Mutations in a nanobody against a DUF503 domain-containing protein

A loop tyrosine, met by three side chains of the starting nanobody, is the most distinctive residue of this site on a DUF503 domain-containing protein from Syntrophomonadaceae. Nearby strands of the target supply a phenylalanine, an isoleucine and a glutamate. All structures and changes in binding described here are computed, and none has been checked by experiment.

Target sequence: MYVIYGHCELFLPYAANLKDKRMVIRSILDRLKKRINISALEIKYQDLWQRSMLGFAAVAASQTDLNLIREAVRSTLDLHLSEAEIIGLNFDIIPIISD

Starting nanobody: QVQLQESGGGLVQAGGSLRLSCAASGRTSNLYIMGWFRQAPGKEREFVAAIKWRSGTTKYVDSVKGRFTISRDNSKNTVYLEMNSLKPEDTAVYYCGAYLLDDRGRDYSDIKSYWGQGTQVTVSS

In silico complex, binder last:
């Protein structure tokens, strides 16, 4: 069993106000929630309309689940590249021994 | 650092045309995106158009698509906004923005943004 967690920093060059950013961020987070069981939210830059940092964490039973989670996060961000550019994306994995 | 100077604003009748210019000076070697935002009195600032400096890829807000054209001259570090078929709702202060990318590799980028002072566009009916 594993915990996978991390963060993503985004740059939103076309956002002009906080409403513009929040629509983009909400779309990303809502799509992630539909695809995988993950905790995800904006963790930094809430008051800036052209920057965001998203934090996420999930439990994974196997290496296959870890790969699915990484791919779902990456592909969801890629679907929004026209609105938000990925400045950084980092994953960390904590093995949790259960047996 | 980077300084931005807008020009080309003014008063025009509906249906008319204007061309805005924005020249970047200073340390401009890392220009990544240049673009235009606008703000009318009592309204929130909105995105108008942008161009990626290297590729020339453009983006427009829907309300100006087909009427406005953004272009650049790399040799002059200048972005242009050709505004045609102007409407009273295009009346605003137009701000030039520039984004510089300090690429350090290793999945790290630093983005610095710079803003002009704005140029007034007024479209009378």
């Amino acid at each position: 069993m594993y915990v996978i967690y991390g963060h993503c920093e985004l740059f939103l060059p076309y956002a002009a106000n906080l409403k513009d950013k929040r629509m983009v961020i909400r779309s990303i987070l809502d799509r992630l929630k539909k695809r995988i069981n993950i905790s995800a939210l904006e963790i930094k830059y809430q008051d800036l309309w052209q920057r965001s940092m998203l934090g996420f964490a999930a439990v994974a039973a196997s290496q296959t689940d870890l790969n699915l989670i990484r791919e779902a996060v990456r592909s969801t961000l890629d679907l929004h590249l026209s609105e938000a550019e990925i400045i950084g994306l980092n994953f960390d994995i904590i093995p949790i021994i259960s047996d | 650092q980077v300084q931005l100077q807008e020009s080309g604003g003014g008063l025009v009748q509906a249906g008319g045309s204007l061309r805005l210019s924005c020249a970047a000076s200073g340390r401009t070697s890392n220009l990544y995106i240049m673009g235009w935002f606008r703000q009318a009195p009592g309204k929130e600032r909105e995105f108008v158009a942008a161009i990626k400096w290297r590729s020339g890829t453009t983006k427009y807000v829907d309300s100006v698509k087909g009427r406005f054209t953004i272009s650049r001259d790399n040799s002059k570090n200048t972005v242009y906004l050709e505004m045609n078929s102007l409407k009273p709702e295009d009346t605003a202060v137009y701000y030039c923005g520039a984004y510089l990318l300090d690429d350090r590799g290793r999945d790290y980028s630093d983005i610095k943004s710079y803003w002009g002072q704005g140029t007034q566009v007024t479209v009378s009916s």

Residues are numbered sequentially along each chain, not by an antibody scheme. Initially, binder Phe47, Ala50 and Lys59 meet that tyrosine, target Tyr14. Binder Tyr99 and Ile111 cover target Phe11, while binder Tyr32 and Lys52 engage target Glu85. Each trial mutates the incumbent, the best design so far, and is compared with it.

Trial 1 introduces Y108W and I111R in CDR3, which are predicted to hinder binding. Binder Tyr108 only grazes target Ile87, but Ile111 rests against both target Phe11 and Ile87. The variant cannot be placed reliably, plausibly because a charged arginine suits this nonpolar patch poorly. The starting design stays.

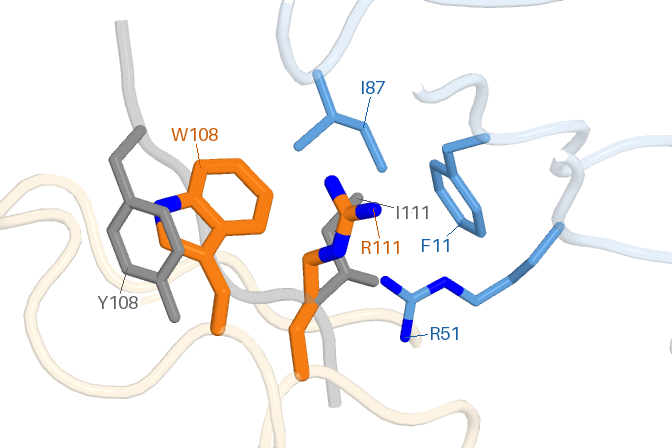
Y108W and I111R are overlaid on the incumbent's pose near target Phe11, Arg51 and Ile87, with old side chains gray, new ones orange and target residues blue. Only one of the repeated predictions is pictured each time, with dashes for its possible hydrogen bonds; the text follows the consensus of the predictions, so the two can differ.

In trial 2, incorporating I33R, Y99I and I111Y is expected to reduce affinity sharply. Binder Ile33 lies against target Pro13. Binder Tyr99 contacts target Phe11 and Gln50 and hydrogen-bonds to Gln50 and the Pro13 backbone. Reshaping both positions along with Ile111 probably disrupts the central packing, and no dependable model of the complex emerges.

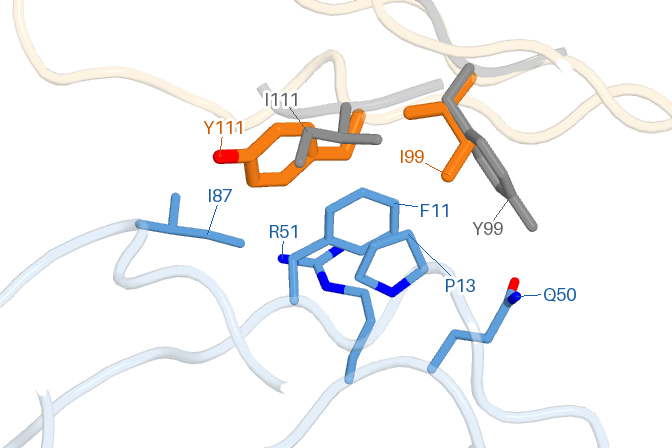
I111Y and Y99I are overlaid near target Phe11, Pro13, Gln50 and Ile87.

Trial 3 concerns A50F and Y99K: predicted binding worsens greatly. The variant's placement is uncertain. Phenylalanine may crowd target Tyr14 where the small binder Ala50 fits, and lysine replaces the ring beside target Phe11 with a flexible, charged chain.

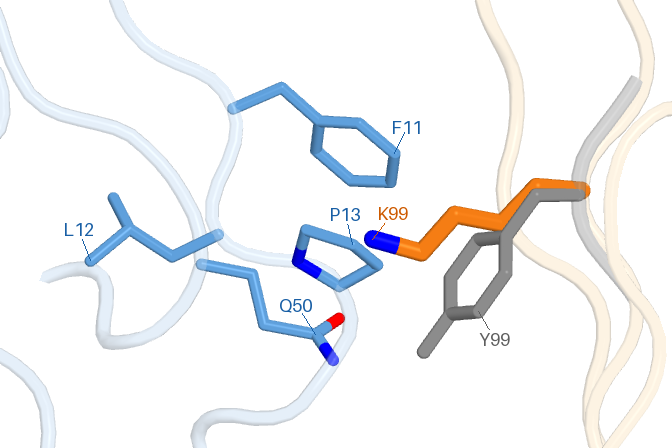
Y99K is overlaid near target Phe11, Leu12, Pro13 and Gln50.

In trial 4, Y32F, A50V and S109R make the nanobody bind far worse in the prediction, with no settled orientation. Phenylalanine lacks the hydroxyl that suits binder Tyr32 to hydrogen bonding with target Glu85. Valine adds bulk at target Tyr14, and arginine replaces a serine that brushes target Ile87. Any of these could contribute.

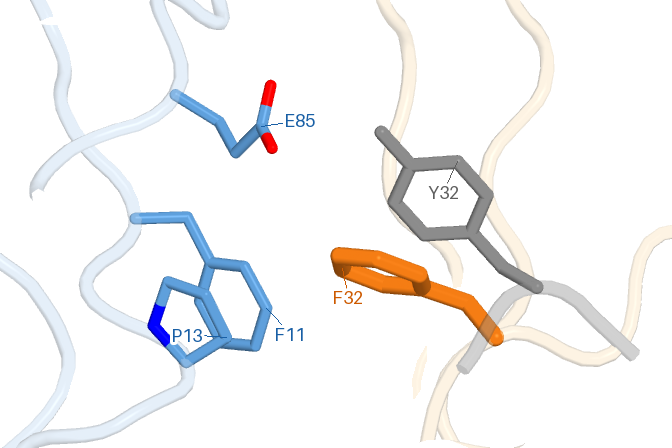
Y32F is shown with target Phe11, Pro13 and Glu85.

For this binder, Y32H and Y99K, in trial 5, hinder modelled binding. The nanobody docks differently. Its His32 has no lasting contact, while its Lys99 forms a salt bridge with target Asp92, hydrogen-bonds to the Ile93 backbone and leans on Ile94. These new contacts apparently do not make up for the original arrangement.

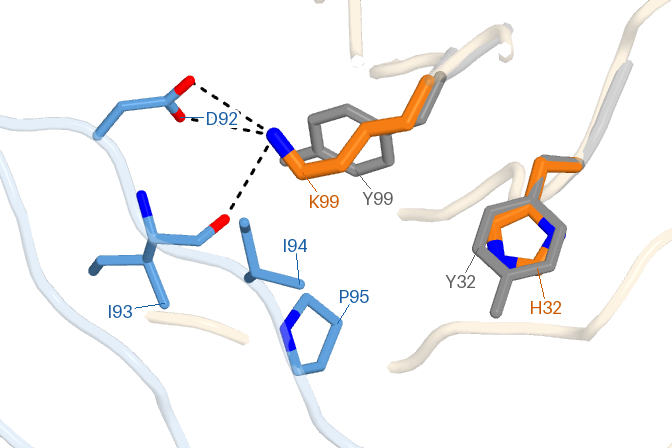
Y99K and Y32H are shown near target Asp92, Ile93, Ile94 and Pro95, with the old binder overlaid on the new pose.

Incorporating Y32W, D107F and I111A in trial 6 greatly reduces computed affinity, and the docking is unresolved. Alanine probably covers less of target Phe11 and Ile87 than isoleucine does, and tryptophan may fit target Glu85 less well than tyrosine. Binder Asp107 has only a marginal contact with Ile87 to lose.

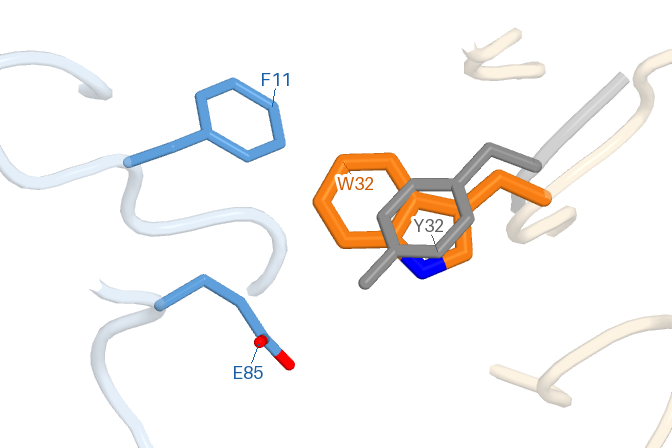
Y32W is shown with target Phe11 and Glu85.

Trial 7 pairs Y32G with Y108F: predicted binding is much weaker, and no reliable complex forms. Glycine removes the whole side chain that meets target Glu85 and may loosen CDR1. That seems a larger disturbance than losing a hydroxyl near target Ile87, although the two effects are not separated.

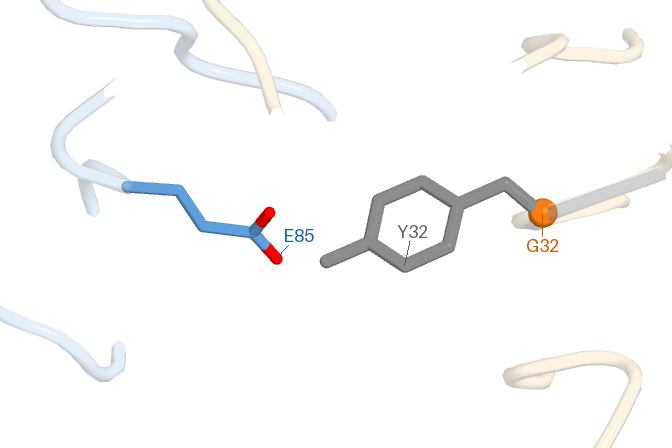
Y32G is overlaid near target Glu85.

In trial 8, A50M, K59L and Y108M make the nanobody a far poorer predicted binder. The first two alter side chains that lie against target Tyr14, and the third removes a ring at the edge of target Ile87. Crowding around Tyr14 is a reasonable guess, but the modelled geometry is too uncertain to confirm it.

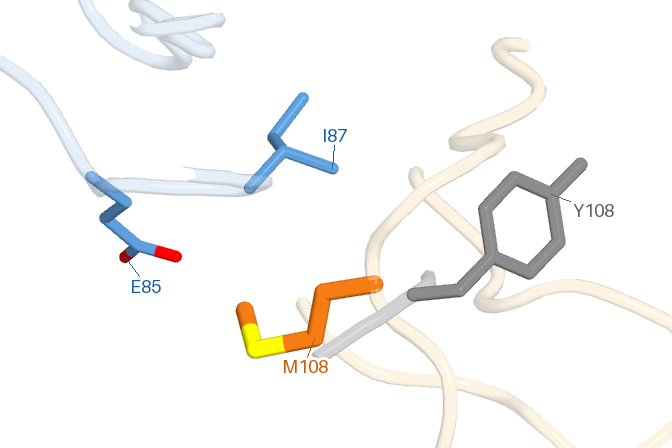
Y108M is overlaid near target Glu85 and Ile87.

Trial 9 brings S55D and K112P, which are expected to hinder binding severely. Neither original binder residue touches the target consistently, so contacts do not explain why the variant lacks a clear placement. Proline may distort the CDR3 backbone next to Ile111.

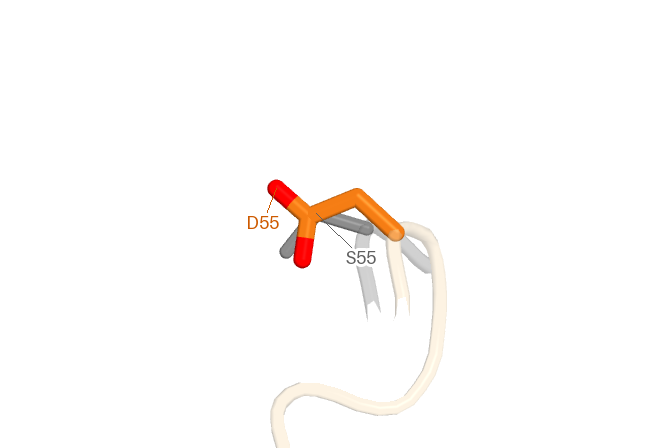
S55D is overlaid on the incumbent's pose, with no target residue close enough to draw.

Incorporating Y32G and Y99M in trial 10 lowers predicted affinity steeply and leaves the orientation in doubt. The binder gives up two rings, along with their hydrogen bonds to target Glu85, Gln50 and Pro13, and a flexible methionine presumably cannot compensate. The starting design remains the incumbent.

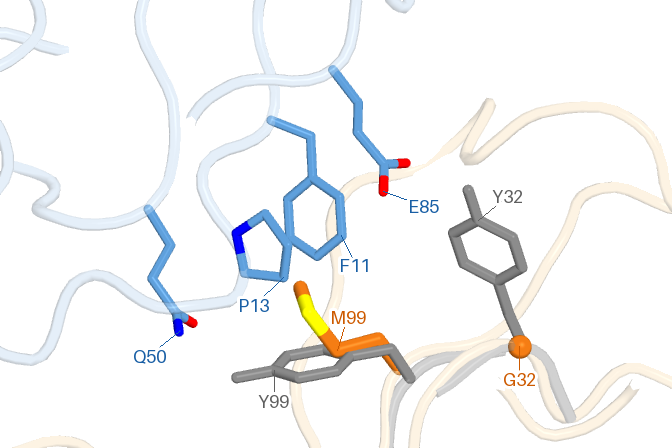
Y99M and Y32G are overlaid near target Phe11, Pro13, Gln50 and Glu85.

Trial 11 concerns L101R and R104W in CDR3: predicted binding improves. Neither original residue has a stable target contact. The new Arg101 forms a salt bridge with target Glu85, whereas Trp104 still has no steady partner. Further along the loop, binder Asp107 gains a salt bridge with target Arg74 and a backbone-to-backbone hydrogen bond with Leu89, and binder Ser109 gains a similar backbone bond with target Ile87.

The added charge pair may help settle CDR3 along the target strand, although a contribution from Trp104 cannot be excluded. Both mutations are carried forward in the new incumbent.

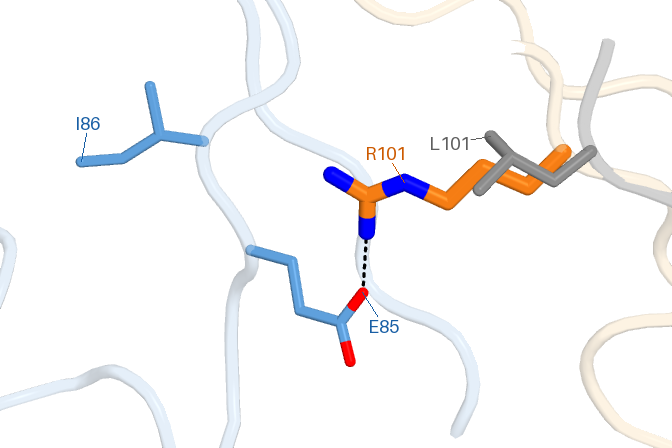
L101R is shown with target Glu85 and Ile86.

In trial 12, A50G, D107G and I111T make modelled binding far worse, with no trustworthy docking. Glycine at binder position 107 cannot keep the salt bridge to target Arg74 and may slacken the backbone pairing with Gly88 and Leu89. The other mutations reduce the nonpolar surface offered to target Tyr14, Phe11 and Ile87.

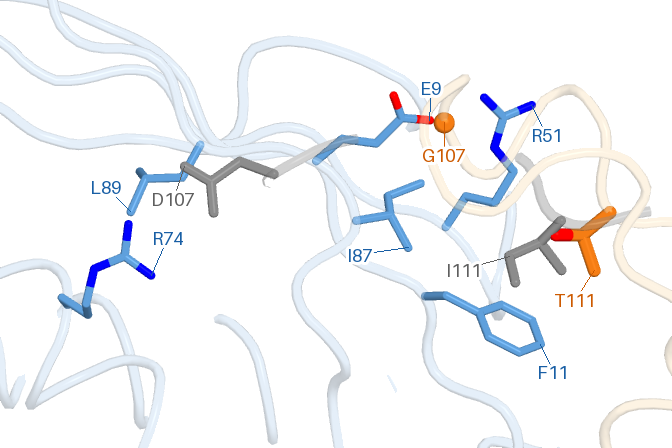
I111T and D107G are shown with target Phe11, Arg51, Arg74, Ile87 and Leu89.

For this binder, Y32W, Y108F and I111W, in trial 13, strongly hinder predicted binding. The nanobody shifts: Trp32 lies on target Phe11 and Ile87 instead of Glu85, Trp111 meets target Phe11 and Gln50, and Phe108 has no persistent contact. The binder also loses the Arg101 salt bridge to target Glu85, the Tyr99 hydrogen bond to target Pro13 and the Glu44 contact with target Asn17. The larger rings appear to find nonpolar surface at the expense of the surrounding interactions.

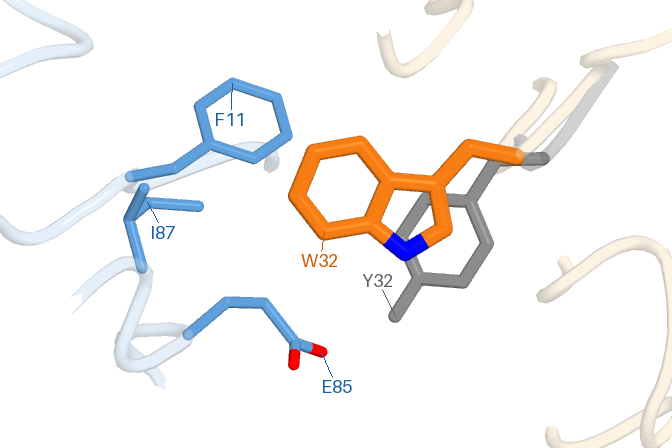
Y32W is shown with target Phe11, Glu85 and Ile87.

Incorporating I33M, D107Y and S109I in trial 14 is expected to reduce affinity greatly, and the complex is poorly defined. Tyrosine removes the charge that pairs with target Arg74, and methionine changes the fit at target Pro13. Binder Ser109 bonds to target Ile87 through its backbone, but a bulky isoleucine could still obstruct that close approach.

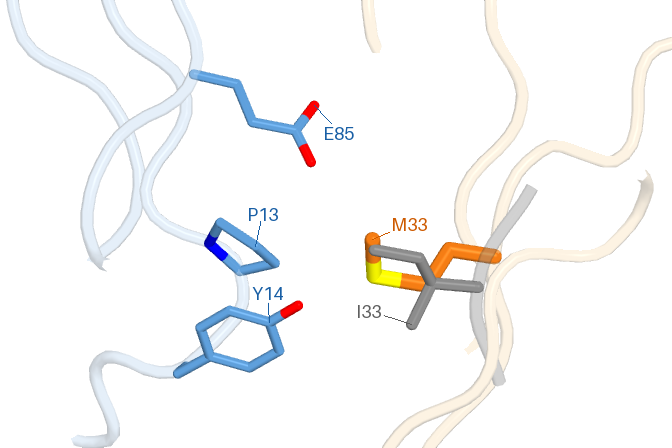
I33M is shown with target Pro13, Tyr14 and Glu85.

Trial 15 combines K59F and S113N: computed binding worsens. Binder Phe59 rests on target Tyr14 as the lysine does, and Asn113 adds a faint contact with target Gln50 where serine has no steady one. These contacts give no clear reason for the decline.

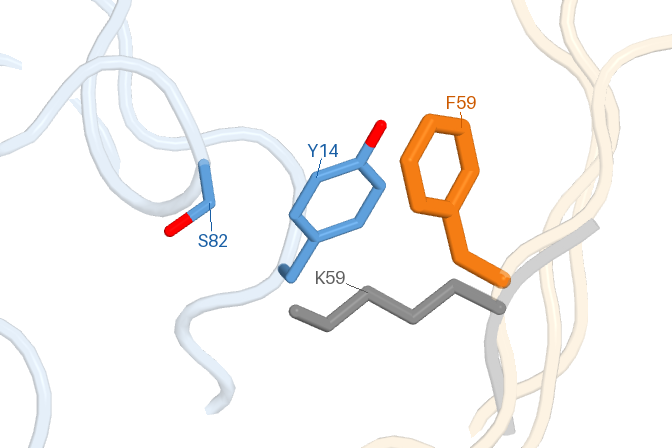
K59F is shown with target Tyr14 and Ser82.

In trial 16, Y99R, Y108R and S109A make the nanobody bind far worse in the model, without a convincing placement. Arginines replace the ring on target Phe11 and the ring skirting target Ile87 and Gly88, while alanine trims binder Ser109. Added positive charge probably suits this largely nonpolar surface badly, especially with target Arg51 nearby.

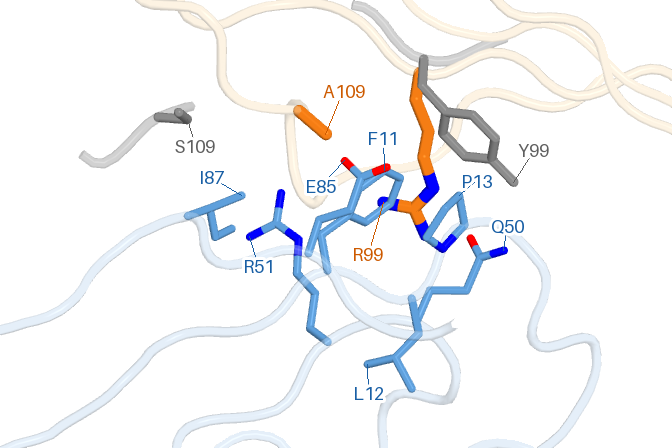
Y99R and S109A are overlaid near target Phe11, Pro13, Gln50, Arg51 and Ile87.

Trial 17 introduces A50D and I111E, which are predicted to hinder binding severely. Both put carboxylates where nonpolar binder side chains meet target Tyr14, Phe11 and Ile87. The cost of stripping water from these charges may explain why no well-defined complex appears.

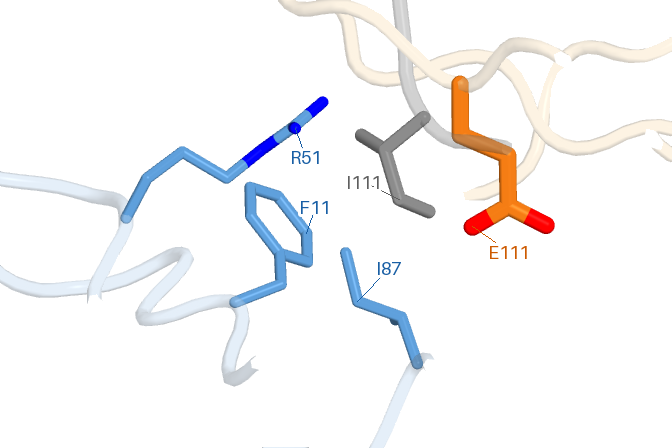
I111E is overlaid near target Phe11, Arg51 and Ile87.

Incorporating R54S, Y99F and K112Y in trial 18 boosts predicted affinity. Binder Phe99 keeps the packing against target Phe11 and Gln50 but loses the tyrosine's hydrogen bonds, which suggests that the ring matters more than the hydroxyl. Binder positions 54 and 112 each shed a positive charge and have no stable target contact before or after. The contacts do not explain the gain, and no single mutation can be credited. All three are carried forward.

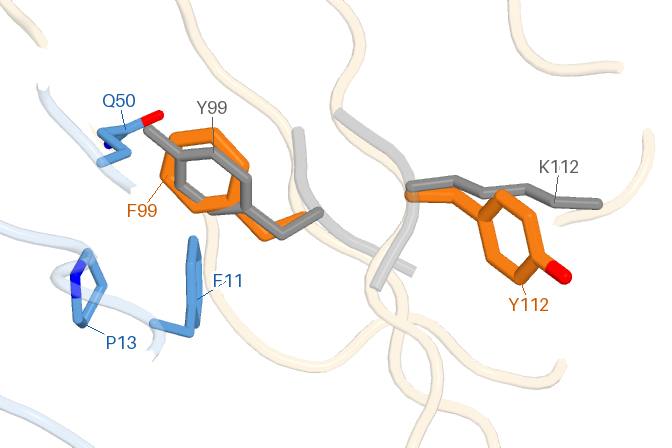
Y99F and K112Y are shown with target Phe11, Pro13 and Gln50.

Trial 19 concerns Y32G, I33V and I111P: predicted binding worsens greatly, and the docking becomes uncertain. Glycine removes the side chain at target Glu85, and valine shortens the one at target Pro13. Proline may disturb both the packing of binder Ile111 and its backbone hydrogen bond to target Arg51. The incumbent stays.

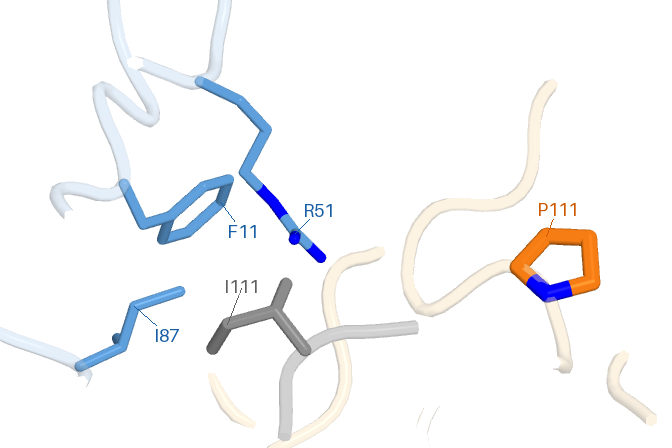
I111P is overlaid near target Phe11, Arg51 and Ile87.

The best design overall comes from trial 18 and carries R54S, Y99F, L101R, R104W and K112Y. It is predicted to bind far better than the starting nanobody, with moderate confidence in the modelled interface.

Final sequence: QVQLQESGGGLVQAGGSLRLSCAASGRTSNLYIMGWFRQAPGKEREFVAAIKWSSGTTKYVDSVKGRFTISRDNSKNTVYLEMNSLKPEDTAVYYCGAFLRDDWGRDYSDIYSYWGQGTQVTVSS

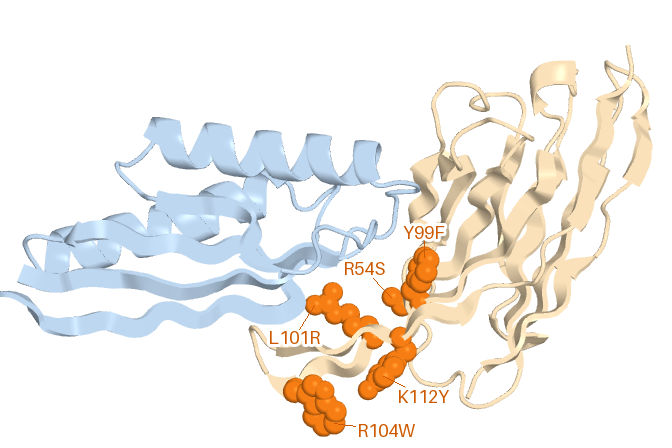
The whole final complex is shown with the target pale blue, the binder pale orange and side chains that differ from the start as orange spheres.

Against this target, the predictions favor a compact nonpolar center bordered by complementary charges. In the center, an aromatic ring at binder position 99 and isoleucine at 111 cover target Phe11, Gln50 and Ile87, with binder Ile33 on target Pro13. Target Tyr14 is met by a small alanine at binder position 50, together with Phe47 and Lys59. At the border, binder Tyr32, Lys52 and Arg101 offer target Glu85 a hydrogen bond and positive charges, and the acidic binder Asp107 pairs with target Arg74. The backbones of binder Asp107 and Ser109 run along the target strand from Ile87 to Leu89.

The predictions disfavor designs that put charge at binder positions 50, 99 or 111, resize Ala50 or Ile111, remove the ring at 99, or replace Tyr32 or Asp107. Because every trial changes several residues, these preferences are inferred from combinations. The favored designs preserve the existing packing and add charge pairing and backbone hydrogen bonds around it.